Target, a YbaB/EbfC family nucleoid-associated protein from a Treponema endosymbiont of Eucomonympha sp.: MNIADLMKNAQGLKNQFEKMQEELQGVTAAGTSGGNIVCITLNGHFEMVSIELDPLAVDPRDISMLQDLIMAAHRAAQTKIQEMLKAKIVPAISNISGFPTK

Starting design, an 87-residue minibinder: SELERIIEEHVERIEEEAREFVEEARETGGAESRRILRRYRRFEREVIEEAEAEASGLSRRERRELRRELNQALRAAARQIVAALDE

The two are predicted to dock like this:
């Protein structure tokens, strides 16, 4: 493999990475806790695009429960996003020369 | 003591009712979370009102301790119910 081939392979990887970044903008998933009284939505970049709190989740006498509920909803959404990303990344990687398909 | 008797009586009641709320939460799941939690908050208010009425003859320090102990048990119950809704 010469230097020109290596640079062309690198540009191909950059282009596919940029396309994958664009697709991640459209991926969203929601996680909940306390049943449905806390709901957090993340995108494919793991950015929080919304948080919804039912008044029943908010008790001034127990702020730590609210904090725990928020963390749990976020973990649930994060897990869903990770699963969705695996479904997108594996096919994208298989289109790049030098990666195993299995 | 009278304080200890009131605390024990109401904490046992809280724990017993919490088990029933937890069972219901497990059976229905998150779809009924608001209904179950509204009922729990009503039970919470009733327990506090009854215990404080029973403790009206106690000292200010004793009534503060009662409230602290009840809130601790009610927080534990709320956390159990919430966890069951997510199972």
């Amino acid at each position: 493999m010469n230097i020109a081939d290596l640079m062309k392979n690198a540009q191909g990887l950059k282009n596919q990475f940029e396309k994958m970044q664009e697709e991640l903008q459209g991926v969203t998933a929601a996680g909940t806790s306390g049943g449905n009284i806390v709901c957090i939505t993340l995108n494919g970049h793991f950015e929080m695009v919304s948080i919804e709190l039912d008044p029943l989740a908010v008790d001034p006498r127990d702020i730590s429960m609210l904090q725990d509920l928020i963390m749990a909803a976020h973990r649930a959404a994060q897990t869903k996003i990770q699963e969705m990303l695996k479904a997108k990344i594996v096919p994208a990687i298989s289109n790049i020369s030098g990666f195993p398909t299995k | 003591s009278e304080l200890e008797r009131i605390i024990e009586e109401h904490v046992e009641r809280i724990e017993e009712e919490a088990r029933e709320f937890v069972e219901e939460a497990r059976e229905t799941g998150g779809a009924e979370s608001r209904r179950i939690l509204r009922r729990y908050r009503r039970f919470e208010r009733e327990v506090i009102e009854e215990a404080e009425a029973e403790a009206s003859g106690l000292s200010r320090r004793e009534r503060r301790e009662l409230r602290r102990e009840l809130n601790q048990a009610l927080r534990a119950a709320a956390r159990q119910i919430v966890a069951a809704l997510d199972e």

The site on the target runs from S33 through the G34–G35–N36 loop to I37, and continues across D54, L56, D59, R61, D62, S64, M65 and L69. It mixes exposed backbone, hydrophobic side chains and a mostly acidic charged patch. The binder covers it with helix 2 (positions 33 to 44) and helix 3 (mainly 75 to 86). All structures and binding changes here are computational predictions, not observations.

Each variant is built on the reference, the best design up to that point, and compared with it. Edits are always in the binder.

Mutant E44Q+R79L has diminished predicted binding to the target. On helix 2, E44 trades its salt bridge with target R61 for a glutamine hydrogen bond to target D62. On helix 3, R79 pairs with target D62 and D68, hydrogen-bonds to S64 and lies against M65, whereas leucine only rests against D68. Losing these charge pairs probably costs more than the new contacts return, though the edits cannot be judged separately.

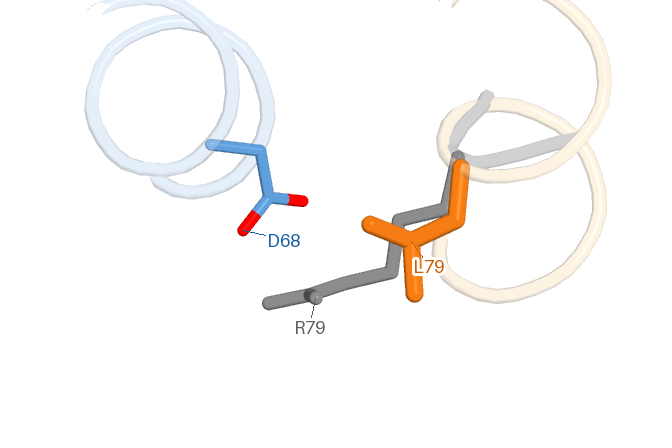
R79L beside target D68, with the old binder laid onto the new pose, the old side chain in gray, the new one in orange and the target in blue. Here and below, any dashes link polar atoms that lie close in one sampled model; some don't hold up in repeat predictions, and the text doesn't count them.

Once N71D+A78K is made, the binder is predicted to grip the target more tightly than the reference does. Both positions are on helix 3. N71 only grazes target R61, while aspartate lies against it and forms a salt bridge. K78 keeps the contact that alanine makes with target M65 and reaches a salt bridge with D59, although it also comes near the positive R61. Binder R41 gives up target D59, and binder R75 loses its salt bridge to target D62. Better charge matching is the likely reason for the gain, which belongs to the pair. This variant becomes the reference.

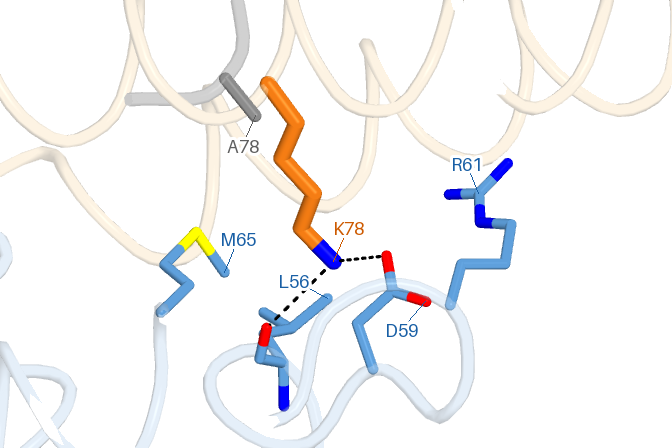
A78K with target L56, D59, R61 and M65.

In the L37F variant, modelled recognition of the target is far poorer than in the reference. Binder L37, on helix 2, sits against target I37 and L56. Phenylalanine keeps both and adds G34, but binder D71 and R75 lose their hold on target R61. The ring may be too bulky here, shifting the binder enough to disturb the other helix.

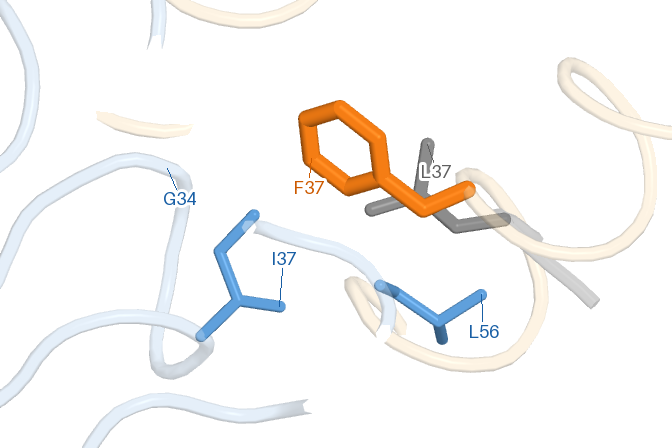
L37F with target G34, I37 and L56.

Mutant S33T+E44P has greatly diminished predicted binding, and the model cannot place it on the target with confidence. In the reference, binder S33 hydrogen-bonds to the backbone of target G34 and N36, and binder E44 pairs with target R61. Proline removes that charge and is likely to distort helix 2, while threonine adds a branch close to the target loop. Either edit could contribute.

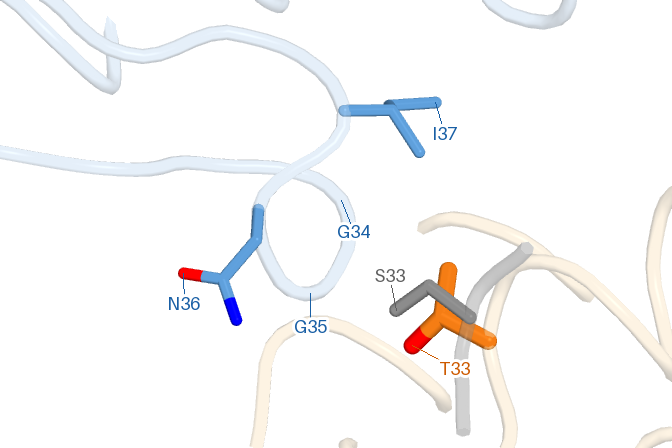
S33T with target G34, G35, N36 and I37.

Once R41K+R79K is made, the binder is expected to hold the target more loosely than the reference does. Binder R41 lies against target L56, but lysine there finds no lasting partner. K79 only brushes target M65 and D68, without arginine's salt bridges to D62 and D68. Binder L37 also loses target L56, and binder E44 its pairing with target R61. Charge is unchanged, so arginine's reach and broad, flat tip probably matter at one or both positions.

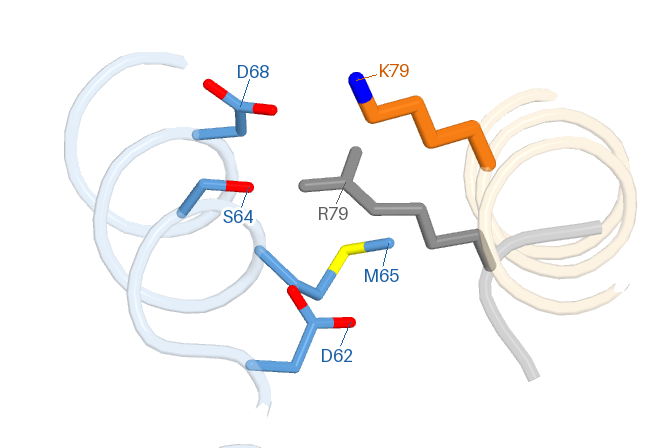
R79K with target D62, S64, M65 and D68.

In the S33L variant, computed recognition is much poorer than in the reference. Leucine replaces serine's hydrogen bonds to the target loop with packing against target N36 and I37. Its neighbors suffer: binder R34 loses its bond to the target N36 backbone and its packing on D54, and binder R38 leaves target L56. The larger side chain seems to push this end of helix 2 out of position.

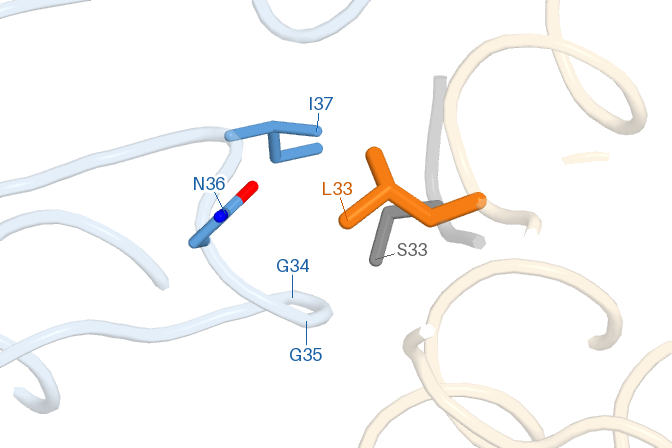
S33L with target G34, G35, N36 and I37.

Mutant R75V has enhanced predicted binding. Valine at this helix 3 position rests against target R61 and D62 just as arginine does, so the contacts alone do not explain the gain. One possibility is that R75, which has no salt bridge in the reference, merely puts an unhelpful positive charge beside target R61. R75V joins N71D+A78K in the reference.

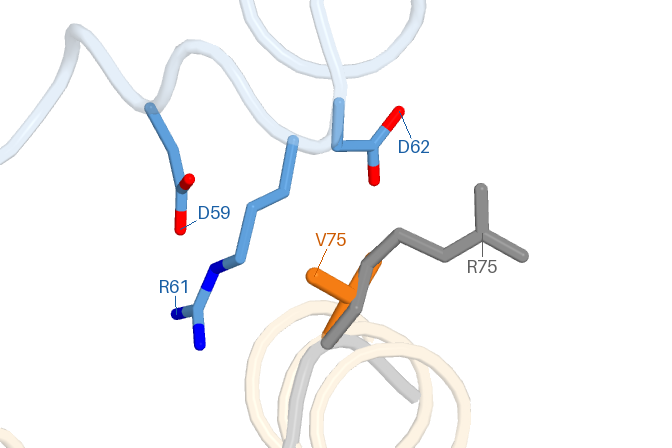
R75V with target D59, R61 and D62.

Once S33F is made, the predicted grip on the target is looser than that of the reference. The ring spreads over target N36, I37 and D54, but serine's hydrogen bonds to N36 go. Binder R34 also loses its hydrogen bonds to target N36 and its packing on D54. As with leucine, bulk at 33 appears to displace the adjacent arginine, although the smaller penalty for phenylalanine shows that size is not the whole explanation.

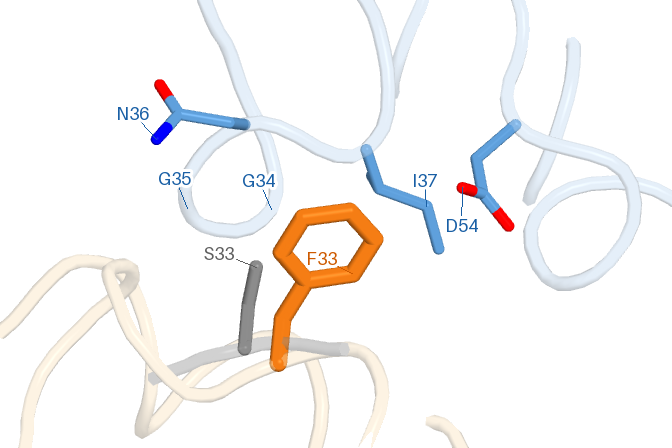
S33F with target G34, G35, N36, I37 and D54.

In the L74R variant, predicted recognition is poorer than in the reference. Binder L74, on helix 3, has only a glancing contact with target R61, and arginine brings a like charge close to it. Repulsion plausibly outweighs a new hydrogen bond from binder K78 to the backbone of target L56.

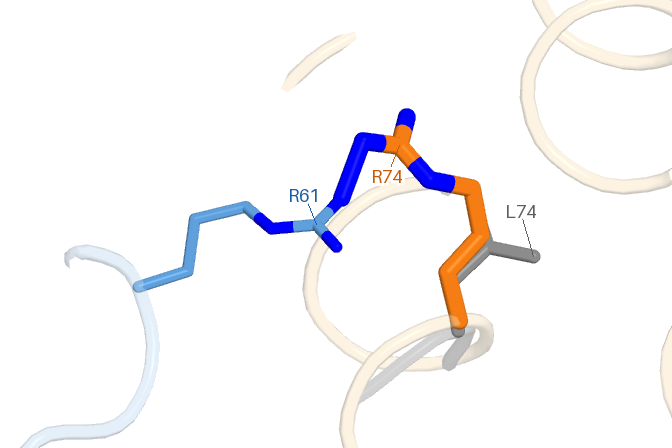
L74R beside target R61.

Mutant S33A has roughly preserved binding in the model. Alanine cannot make serine's hydrogen bonds to target N36 and only skims the stretch from G34 to I37, but the binder's other contacts stay in place. Set beside leucine and phenylalanine, this suggests that staying small matters more at position 33 than having a hydroxyl. The reference keeps serine.

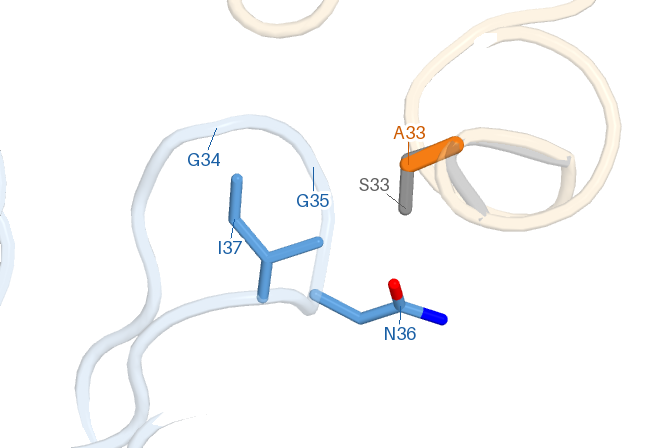
S33A with target G34, G35, N36 and I37.

Once V82K+L85I is made, the binder is expected to grip more loosely than the reference does. On helix 3, V82 sits against target M65 and L69. Lysine keeps M65 and hydrogen-bonds to the target L56 backbone, but leaves L69. I85 lies on target G34 as leucine does. A charge in a hydrophobic spot is the likelier cause, though neither edit is tested alone.

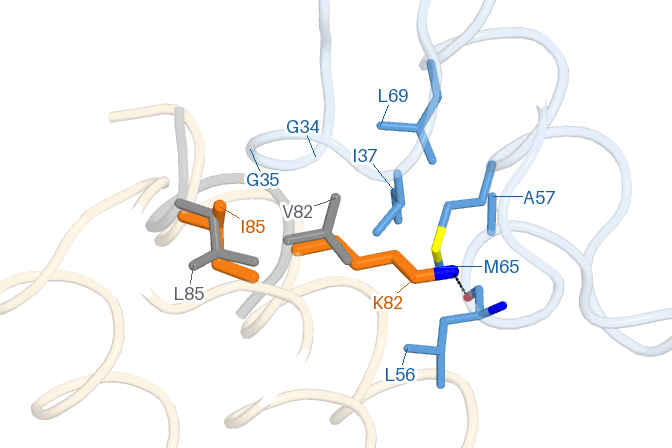
V82K+L85I with target G34, G35, I37, L56, M65 and L69.

In the V82I variant, modelled recognition is about equal to that of the reference. Isoleucine stays on target M65 but loses L69, while binder R79 gains a hydrogen bond to target S64. A slightly larger branched hydrophobe seems acceptable, and the L69 contact does not look essential by itself. Valine stays.

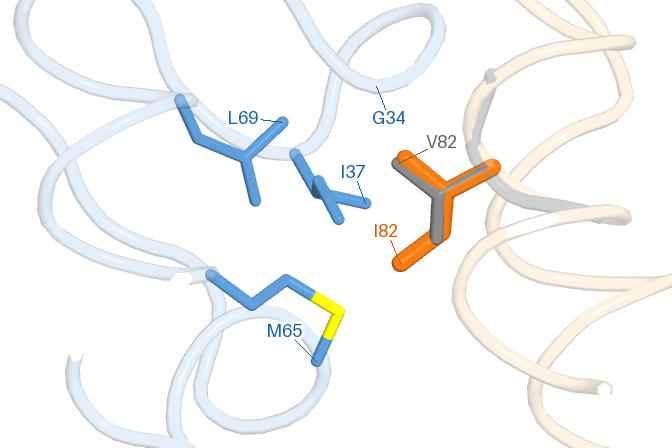
V82I with target G34, I37, M65 and L69.

Mutant E44Q+V82A has sharply diminished predicted binding. Q44 is only in marginal contact with target D59 and R61, with no salt bridge. A82 is too short to pack on target M65 and L69 as valine does, and binder K78 loses its pairing with target D59. Both charge pairing and hydrophobic packing are reduced, so the drop cannot be assigned to one edit.

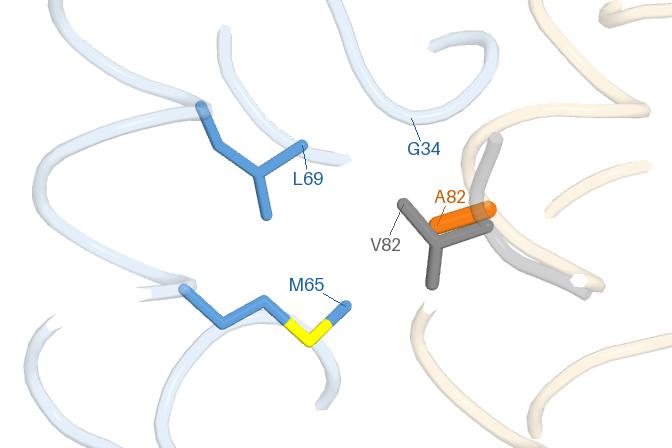
V82A with target G34, M65 and L69.

Once R34V+K78A is made, the computed grip is looser than that of the reference. Binder R34, on helix 2, hydrogen-bonds to the side chain and backbone of target N36, pairs with D54 and lies on L56. Valine keeps only L56. A78 gives up the salt bridge with target D59 and hardly reaches M65, which binder V82 also stops packing against. Binder R41 takes over target D59, apparently without making up for the combined losses.

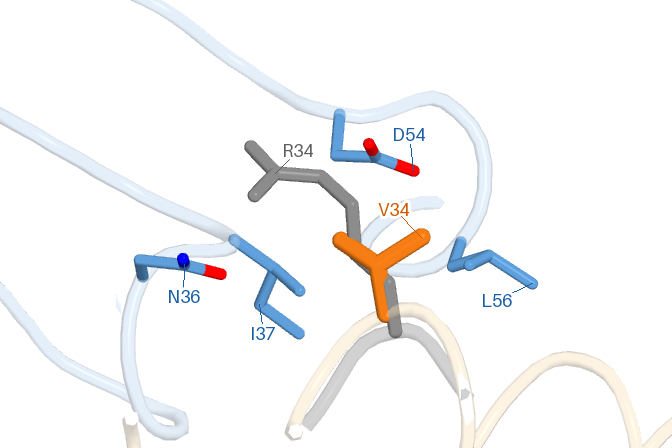
R34V with target N36, I37, D54 and L56.

In the A31S variant, predicted recognition is on a par with the reference. Position 31 lies in the binder loop leading into helix 2, and both alanine and serine only graze target N36. The hydroxyl finds no partner on the target, and the edit is not kept.

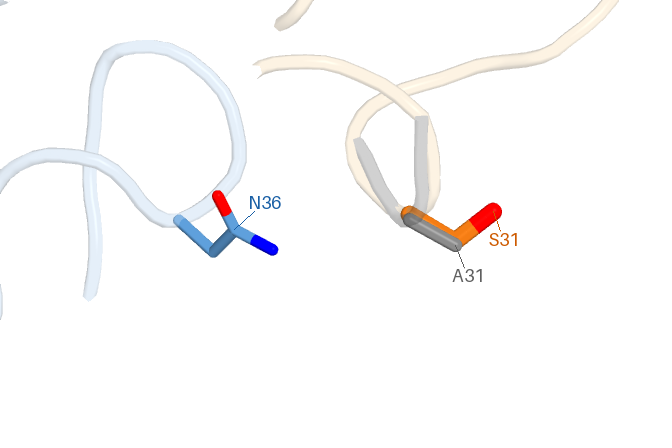
A31S beside target N36.

Mutant A31V+V75L has largely preserved predicted binding. V31 remains at the fringe of target N36, and L75 rests on target R61 and D62 as valine does. Binder V82 loses its packing on target M65 with little apparent cost. The result fits the idea that position 75 suits an uncharged aliphatic side chain, with some latitude in size. The reference is unchanged.

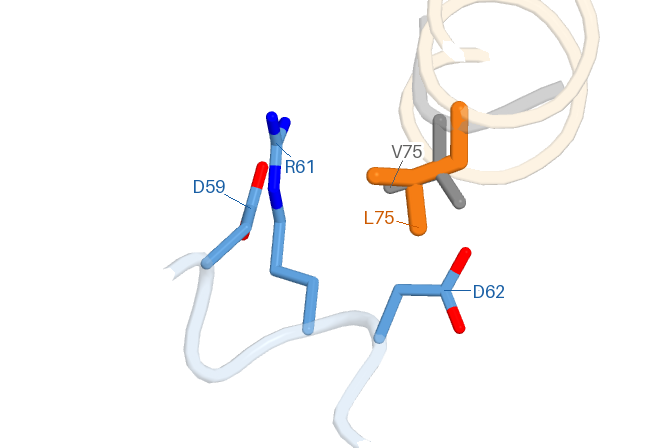
V75L with target D59, R61 and D62.

Once L37P is made, the binder is predicted to grip the target far more loosely than the reference does. Proline keeps target L56 but loses I37. Binder S33 and R34 also lose hydrogen bonds to target N36, and new contacts between binder K78 and target L56 do not compensate. Proline lacks the backbone NH that a helix needs, so it probably deforms helix 2 as well as leaving the hydrophobic patch less well covered.

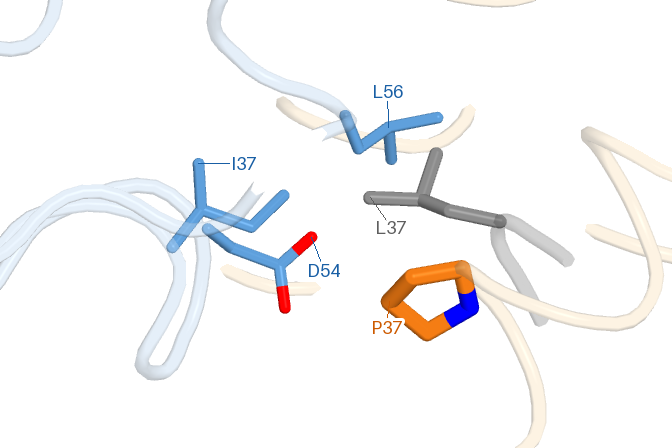
L37P with target I37, D54 and L56.

The best design overall carries N71D+R75V+A78K. It is predicted to bind far better than the starting design, with a confidently modelled interface.

Final design: SELERIIEEHVERIEEEAREFVEEARETGGAESRRILRRYRRFEREVIEEAEAEASGLSRRERRELRRELDQALVAAKRQIVAALDE

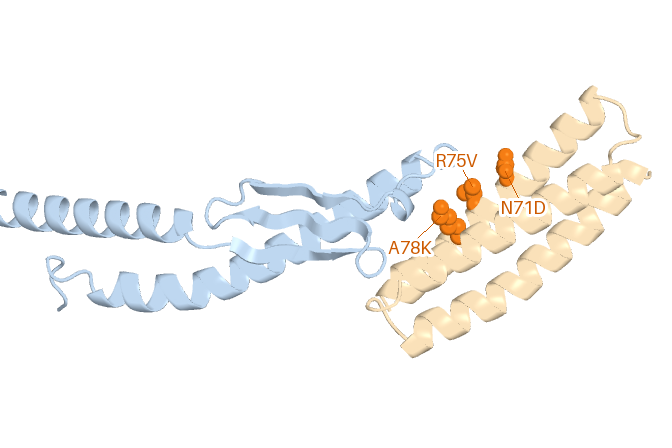
The final complex, with the target in pale blue, the binder in pale orange and the side chains that differ from the start as orange spheres.

The predictions favor a binder with a closely fitted hydrophobic center: leucine at 37 against target I37 and L56, and valine or isoleucine at 82 against target M65. At the target's G34–N36 loop they favor serine or alanine at 33, leaving room for binder R34 to reach target N36 and D54. Binder L85 and D86 also meet this loop, though D86 is never varied. Position 31 tolerates the modest changes tried.

Around that center, the predictions favor complementary charges: binder E44 and D71 toward target R61, K78 toward target D59, and R79 toward target D62, with R41 lying on target L56. Support for these, and for R34, comes from paired edits, so their individual shares are uncertain. Position 75 does best with valine or leucine.

The changes to avoid, by the same predictions, are bulk at 33, an aromatic ring at 37, proline in helix 2, and arginine at 74 or 75 beside target R61. Lysine or alanine at 82, glutamine at 44, and replacements for the arginines at 34, 41 and 79 are also suspect, since each appears only in paired variants with weaker modelled binding.